Substitutions in an antibody Fv modelled against FlgK

A phenylalanine, with two methionines about a helical turn away, marked the site studied here on FlgK, a bacterial flagellar hook-associated protein. The binder was an antibody Fv, made of a VH and a VL domain. All structures were computed, and each effect on binding was judged from a prediction of the interface, with nothing measured.

Target sequence: MISSVNSTVSALQAYKTQMAVTSNNVANVNTEGFKKSKASLKEGNNGEVQVDVNRVNTPGHRYQELEDDKLVTKETSNVDLAEEFPQMMTTQHAYEANMKVLQAHDQILGTTLDILG

Starting design: VH: DVQLQESGPSLVKPSQTLSLTCSVTGDSLTGLFWSWIRKFPGNRLEYMGFVSFTGSTNYNPSLKSRISITRDTSKNQYYLDLNSVTTEDTATYYCANLLLSYWGQGTLVTVSA VL: DIVLTQSPATLSVTPGNSVSLSCRASQSVSNYLHWYQQKSHESPRLLIKYASTLESGIPSRFSGSGSGTDFTLSINSVETEDFGMYFCQQGYTPPSTFGGGTKLEIK

Folding the sequences together gives this model.
Amino acid sequence: MISSVNSTVSALQAYKTQMAVTSNNVANVNTEGFKKSKASLKEGNNGEVQVDVNRVNTPGHRYQELEDDKLVTKETSNVDLAEEFPQMMTTQHAYEANMKVLQAHDQILGTTLDILG
Amino acid sequence: DVQLQESGPSLVKPSQTLSLTCSVTGDSLTGLFWSWIRKFPGNRLEYMGFVSFTGSTNYNPSLKSRISITRDTSKNQYYLDLNSVTTEDTATYYCANLLLSYWGQGTLVTVSA
Amino acid sequence: DIVLTQSPATLSVTPGNSVSLSCRASQSVSNYLHWYQQKSHESPRLLIKYASTLESGIPSRFSGSGSGTDFTLSINSVETEDFGMYFCQQGYTPPSTFGGGTKLEIK
Repeated sequence: MISSVNSTVSALQAYKTQMAVTSNNVANVNTEGFKKSKASLKEGNNGEVQVDVNRVNTPGHRYQELEDDKLVTKETSNVDLAEEFPQMMTTQHAYEANMKVLQAHDQILGTTLDILG
Repeated sequence: DVQLQESGPSLVKPSQTLSLTCSVTGDSLTGLFWSWIRKFPGNRLEYMGFVSFTGSTNYNPSLKSRISITRDTSKNQYYLDLNSVTTEDTATYYCANLLLSYWGQGTLVTVSA
Repeated sequence: DIVLTQSPATLSVTPGNSVSLSCRASQSVSNYLHWYQQKSHESPRLLIKYASTLESGIPSRFSGSGSGTDFTLSINSVETEDFGMYFCQQGYTPPSTFGGGTKLEIK
């Protein structure tokens, strides 16, 4: 039971990190030249969930704009909302499932689940 | 179980700011993103936007110049501000989680002179 | 914005019969299409997520099918408690959008 709680906590922390990365990407979809990050999840020892966060340097679209009577080249972000939103929904579902497991343990053990706050 | 409750004025005058509060009670451990949705007379639903646990937001472009969604995590409350309202903003306003699986009961806001 | 067109606008049915409600998207939303029920004076209630996955606590007489642009909500043997409004919603491309709804009423 304690081992199951630890595996669930690691998964919640990893999903929370993944959602933070995705929300940051979404927030910067219109930020010039922004490069998104990707959180990749993997299984660690004893079923623990680990997260690796890497910057994705794929260029956005380039365009020219007139600033102070001079043409300058600018670049969109490389964020694709059609990729980010579905990932965010899937991760949120996984997060809620693991929270329900912790809530069941809290009801049995009588402990507080404010460990991720 | 998570409980959501909208609160705020039921009548707002045109050109003013509509301000609503969503209070979340019960088990708050499941919600990392909070959304606002409104239902117009005639049963048309509009997703307005969300705020995340990091403070990141995403707004419906039709509302972006007028909408602000904020949070106060110490109070477990989430706020909607809609500026420069018109009678077209008369609707029932709901708060919900990101997945729209938990909804508040809704609050009718009428915009009238 | 992705437009979701629901048909029919109103569907009259005798309890015990089965019905199907249509939702058509203006462009592909993959399987990111969800179904809600809203009864008078109540908030929307999630029925089906990701086109075909039944939400916990929803009776098995509800089912969903489809992908891409054409989606169907089916109610096998309609019960009196099922009458009300039904909405589809896409969560694939922001802004998220809803269909115009189908009213299910007693015949």

Numbering runs sequentially along each chain and follows no antibody scheme. Binder residues carry the label VH or VL, and unlabelled residues belong to FlgK. In the starting model, the first two heavy-chain loops covered Lys16 to Val26, CDR-H3 lay against Met88 to His93, and the light chain reached Leu81, Phe85, Pro86 and His93. Each candidate was made from, and compared with, the best design so far, called the reference.

1. VH Ser52 to Leu, together with VH Leu98 to Phe, made the modelled interaction far weaker. The serine, in CDR-H2, had only grazed Ser23, while the leucine, in CDR-H3, had rested on Met88, Met89 and Gln92. Both substitutions added bulk, but the candidate gave no reliable pose in which to locate the trouble. The starting design remained the reference.

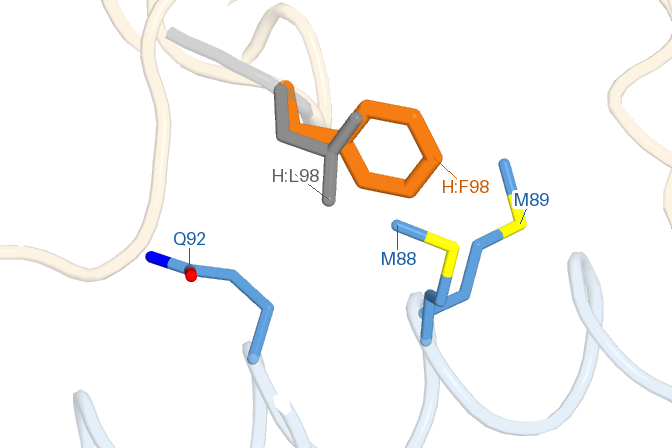
VH Leu98 to Phe is shown with Met88, Met89 and Gln92, the old side chain in gray, the new one in orange and target residues in blue. Dashes in these pictures mark polar contacts in a single prediction; some don't hold up in repeat predictions, and the text doesn't count them.

2. With VH Thr30 to Arg, computed binding went down. This CDR-H1 position had formed a backbone hydrogen bond with Gln92. Arginine replaced a short, branched side chain with a long, charged one, and the complex could no longer be placed with confidence, leaving the cause unclear. The substitution was not kept.

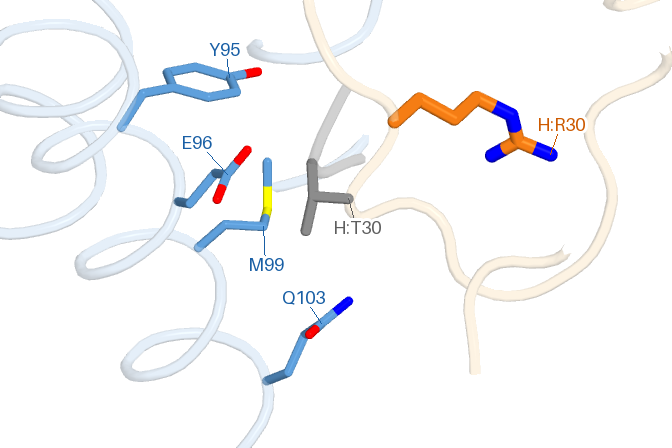
VH Thr30 to Arg is shown with Tyr95, Glu96, Met99 and Gln103.

3. The candidate combining VH Gly31 to Ser with VH Ser52 to Leu ranked far worse and was dropped. The glycine, in CDR-H1, had made no lasting contact with FlgK, and no dependable pose emerged for the new pair. Leucine at VH 52 was shared with candidate 1, which suggested limited room near Ser23.

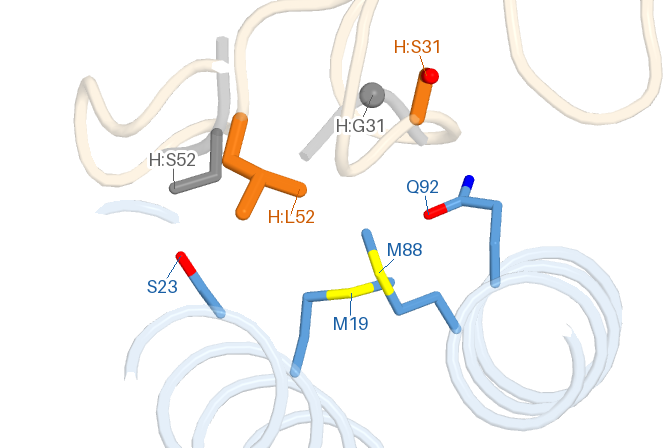
VH Ser52 to Leu and VH Gly31 to Ser are shown with Met19, Ser23, Met88 and Gln92.

4. VH Gly31 to Ser alone left computed binding about the same, and the reference stood. The serine brushed Gln92, where glycine had offered no steady contact. Because this substitution was tolerated by itself, the loss in candidate 3 probably came from the leucine at VH 52.

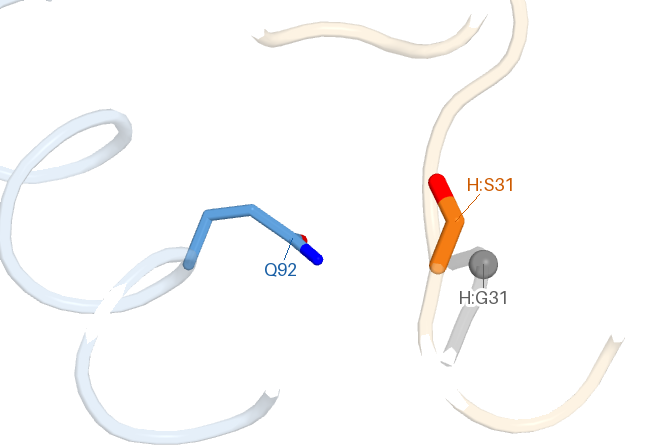
VH Gly31 to Ser is shown with Gln92.

5. For VH Ser52 to Tyr with VH Asn58 to Asp, the predicted effect was strongly negative. The asparagine, in CDR-H2, had lain against Val26, and the candidate yielded no trustworthy pose. A large ring at VH 52 may have crowded the interface, or a charge beside the nonpolar valine may have been costly. Neither substitution was retained.

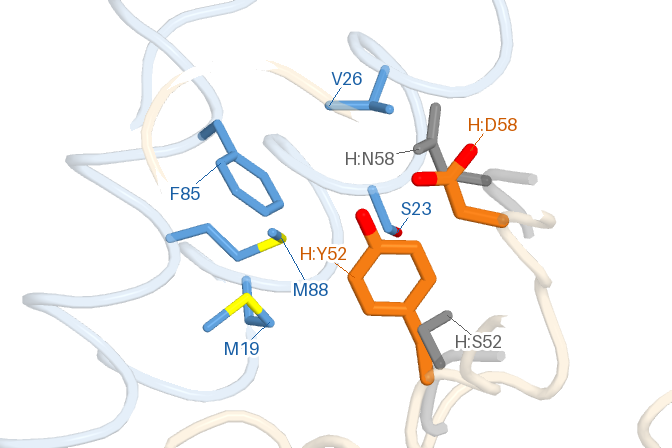
VH Ser52 to Tyr and VH Asn58 to Asp are shown with Met19, Ser23, Val26, Phe85 and Met88.

6. VH Thr30 to Arg, paired with VL Pro94 to Leu, made the modelled interaction stronger. The arginine lay against Met99, and the bond to Gln92 was gone. In CDR-L3, the leucine kept the proline's contacts with Leu81 and Phe85. VL Thr93 gained Ala82, while VH Phe50 lost Phe85 and VL Tyr92 lost Pro86. Since arginine alone had ranked worse, the leucine probably made the difference, perhaps by fitting this nonpolar patch better. The candidate became the reference.

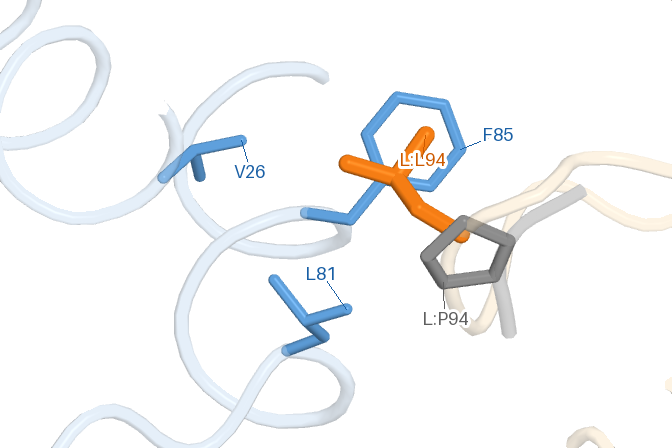
VL Pro94 to Leu is shown with Val26, Leu81 and Phe85.

7. Computed binding went up with VL Gly91 to Val. Glycine at this CDR-L3 position had only skimmed Phe85, Pro86 and Met89. Valine packed against Phe85 and Met89, and VL Tyr50 also gained contact with Met89. A compact hydrocarbon side chain appeared to fill space that glycine had left empty. This candidate was the new reference.

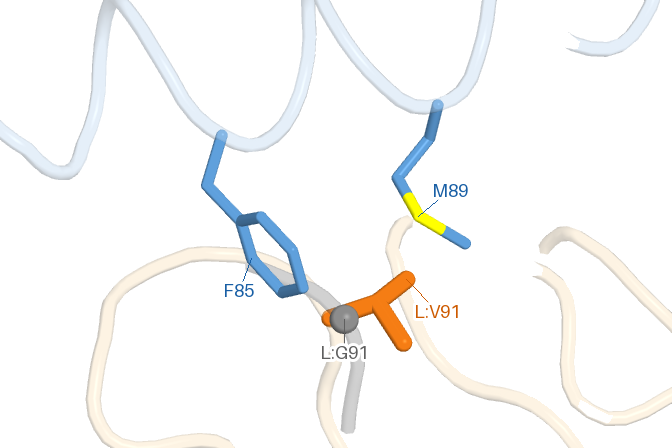
VL Gly91 to Val is shown with Phe85 and Met89.

8. VH Leu29 to Ile with VL Tyr32 to Met ranked worse. In the reference, the leucine reached Met99 and Leu113, but isoleucine held no steady contact. In CDR-L1, methionine exchanged the tyrosine's contact with Pro86 for Ala82 and Phe85. The pose shifted, drawing VH Leu32 off Lys16 and Tyr95 and VH Phe33 off Met19. New contacts with Met88 and Val26 apparently did not compensate, and both substitutions were discarded.

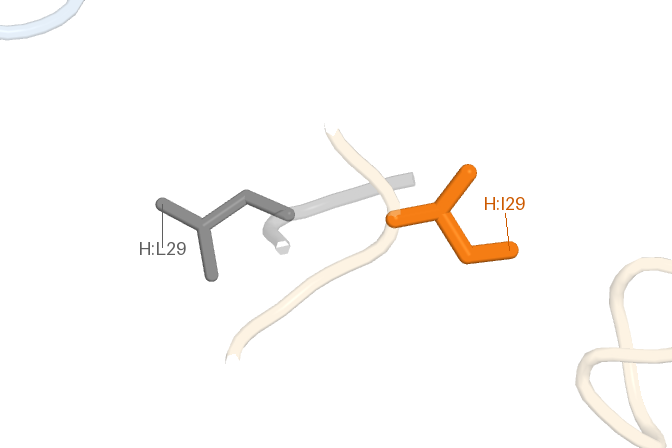
VH Leu29 to Ile is shown with the old binder laid onto the new pose, no target residue being close enough to draw.

9. When VL Tyr50 to Gly was combined with VL Leu94 to Val, computed binding fell sharply. The tyrosine, in CDR-L2, had packed on Met89 and His93 and hydrogen-bonded to the histidine; glycine did none of this. The shorter valine retained Leu81 and Phe85 but missed Val26, which leucine reached in the reference, and VL Thr93 lost Ala82. Removing the ring seemed the greater cost, although it was not tested alone. The reference was unchanged.

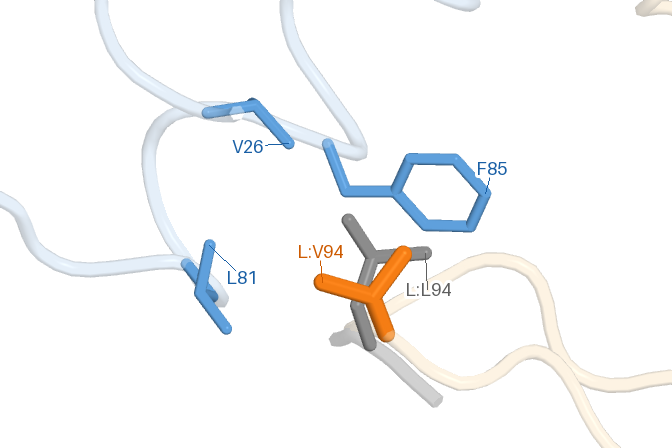
VL Leu94 to Val is shown with Val26, Leu81 and Phe85.

10. VH Phe33 to Met and VH Thr57 to Trp together had an essentially neutral predicted effect and were not adopted. Methionine preserved the phenylalanine's contacts with Met19 and Met88, though not with Ser23, suggesting that a flexible nonpolar chain could serve in CDR-H1. Tryptophan, like threonine, scarcely reached Ala27. Elsewhere, VH Leu29 gained Glu96, while packing loosened at Ala20, Met89 and Gln92.

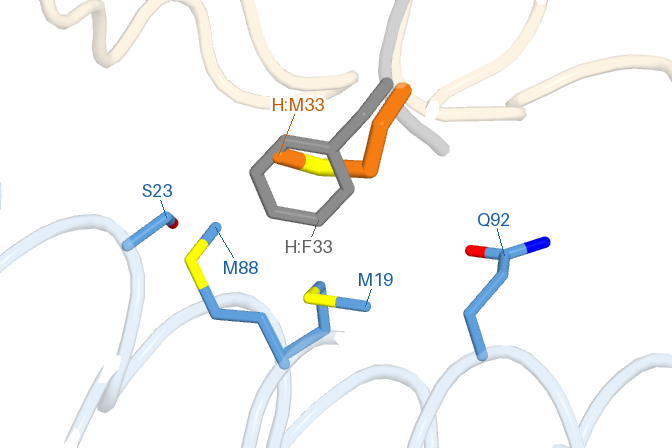
VH Phe33 to Met is shown with Met19, Ser23, Met88 and Gln92.

11. The modelled interaction got weaker with VL Val91 to Gln and VL Tyr92 to Met. Glutamine kept Phe85 but lost Met89, and methionine made only glancing contacts where tyrosine had rested on Ala82. VL Lys49, VL Tyr50 and VL Ser96 lost His93, Met89 and Phe85, respectively. A polar amide may have suited this nonpolar surface poorly, though either substitution could have contributed. Both were set aside.

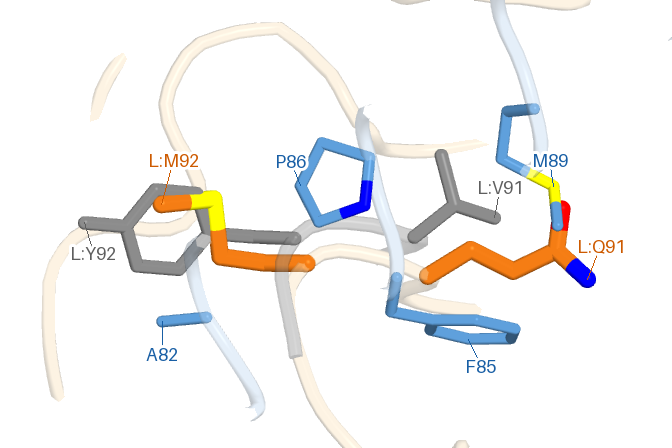
VL Val91 to Gln and VL Tyr92 to Met are shown with Ala82, Phe85, Pro86 and Met89.

12. For VH Asn58 to Tyr with VL Tyr92 to Phe, the predicted effect was positive. The new residues kept the old partners, Val26 and Ala82 respectively, and VH Leu98 lost Met89, so the contacts did not explain the gain. A ring may have covered Val26 better, or removing a hydroxyl may have eased burial beside Ala82. Both substitutions entered the reference.

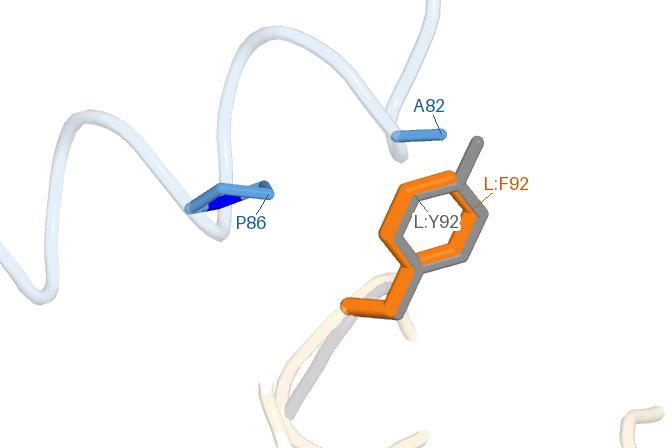
VL Tyr92 to Phe is shown with Ala82 and Pro86.

13. VH Ser52 to Leu and VH Leu98 to Phe, made in this newer reference, ranked far worse and were dropped. Leucine now pressed on Ser23, and phenylalanine added Phe85 and Met89 to the existing contacts with Met88 and Gln92. In CDR-H1, however, VH Arg30 lost Met99, VH Phe33 lost Ser23, and VH Leu32 traded Lys16 for Gln92. The added bulk may have displaced that loop.

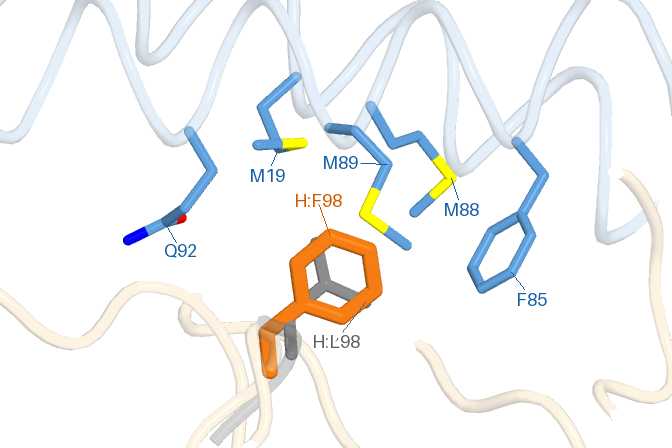
VH Leu98 to Phe is shown with Met19, Phe85, Met88, Met89 and Gln92.

14. With VH Leu98 to Phe and VL Val29 to Ile, computed binding held roughly level, so the reference stayed. The ring again added Phe85 and Met89, while VH Arg30 lost Met99, VL Lys49 lost His93 and VL Tyr50 lost Met89. Neither residue at VL 29 made steady contact. The tolerance of phenylalanine here pointed to leucine at VH 52 as the main liability in candidates 1 and 13.

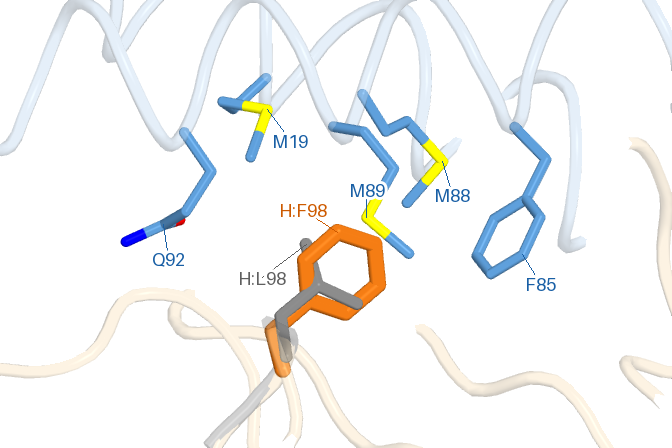
VH Leu98 to Phe is shown with Met19, Phe85, Met88, Met89 and Gln92.

15. VH Gly31 to Ser, in the current reference, ranked about the same. Serine once more brushed Gln92, and the neighbouring VH Arg30 gained packing on Lys100 and a hydrogen bond to Gln103. These additions brought no clear predicted benefit, and the substitution was not carried forward.

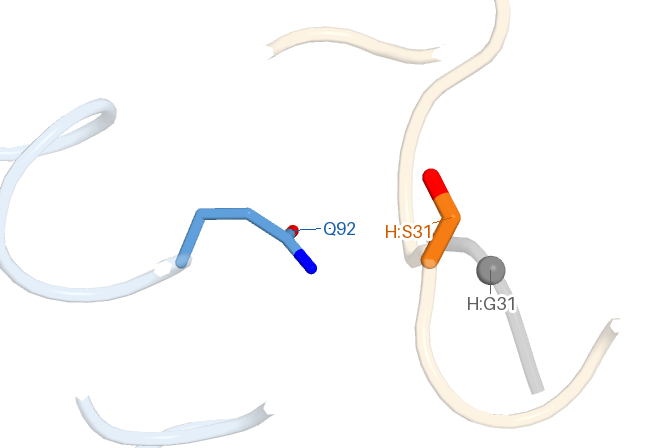
VH Gly31 to Ser is shown with Gln92.

The best design overall was candidate 12, which had a confidently predicted interface and ranked far better than the start. It carried VH Thr30 to Arg, VH Asn58 to Tyr, VL Gly91 to Val, VL Tyr92 to Phe and VL Pro94 to Leu.

Final design: VH: DVQLQESGPSLVKPSQTLSLTCSVTGDSLRGLFWSWIRKFPGNRLEYMGFVSFTGSTYYNPSLKSRISITRDTSKNQYYLDLNSVTTEDTATYYCANLLLSYWGQGTLVTVSA VL: DIVLTQSPATLSVTPGNSVSLSCRASQSVSNYLHWYQQKSHESPRLLIKYASTLESGIPSRFSGSGSGTDFTLSINSVETEDFGMYFCQQVFTLPSTFGGGTKLEIK

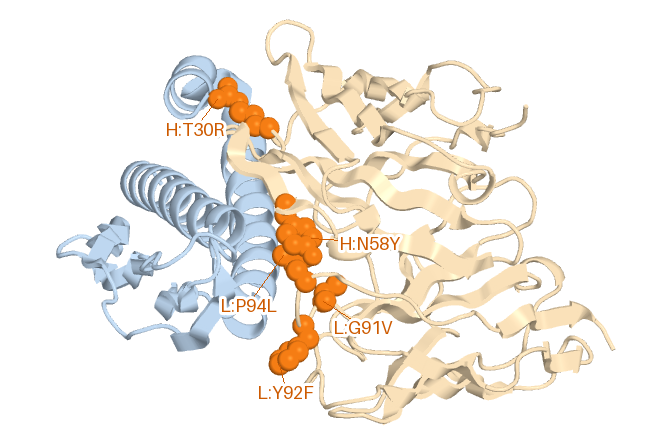
The whole final complex is shown with the target in pale blue, the binder in pale orange and the side chains that differ from the start as orange spheres.

The predictions favored nonpolar coverage of Phe85 and its surroundings. The clearest case was a compact valine at VL 91, against Phe85 and Met89. Leucine at VL 94 spanned Val26, Leu81 and Phe85, and aromatic rings at VH 58 and VL 92, favored as a pair, covered Val26 and Ala82. VL Tyr50 supplied both a ring and hydrogen bonding at Met89 and His93. On the heavy chain, VH Leu32, VH Phe33 and VH Phe53 gathered around Met19, while VH Leu98 and VH Leu99 covered Met88, Met89, Gln92 and His93. Other nonpolar residues were tolerated at VH 33 and VH 98, but arginine at VH 30 helped form a better-ranked design only alongside VL Leu94.

The predictions argued most consistently for keeping VH 52 small, since every candidate with leucine or tyrosine there ranked far worse. On evidence from paired substitutions only, they also disfavored stripping the ring from VL 50, placing a polar side chain at VL 91, and changing VH Leu29 and VL Tyr32 together.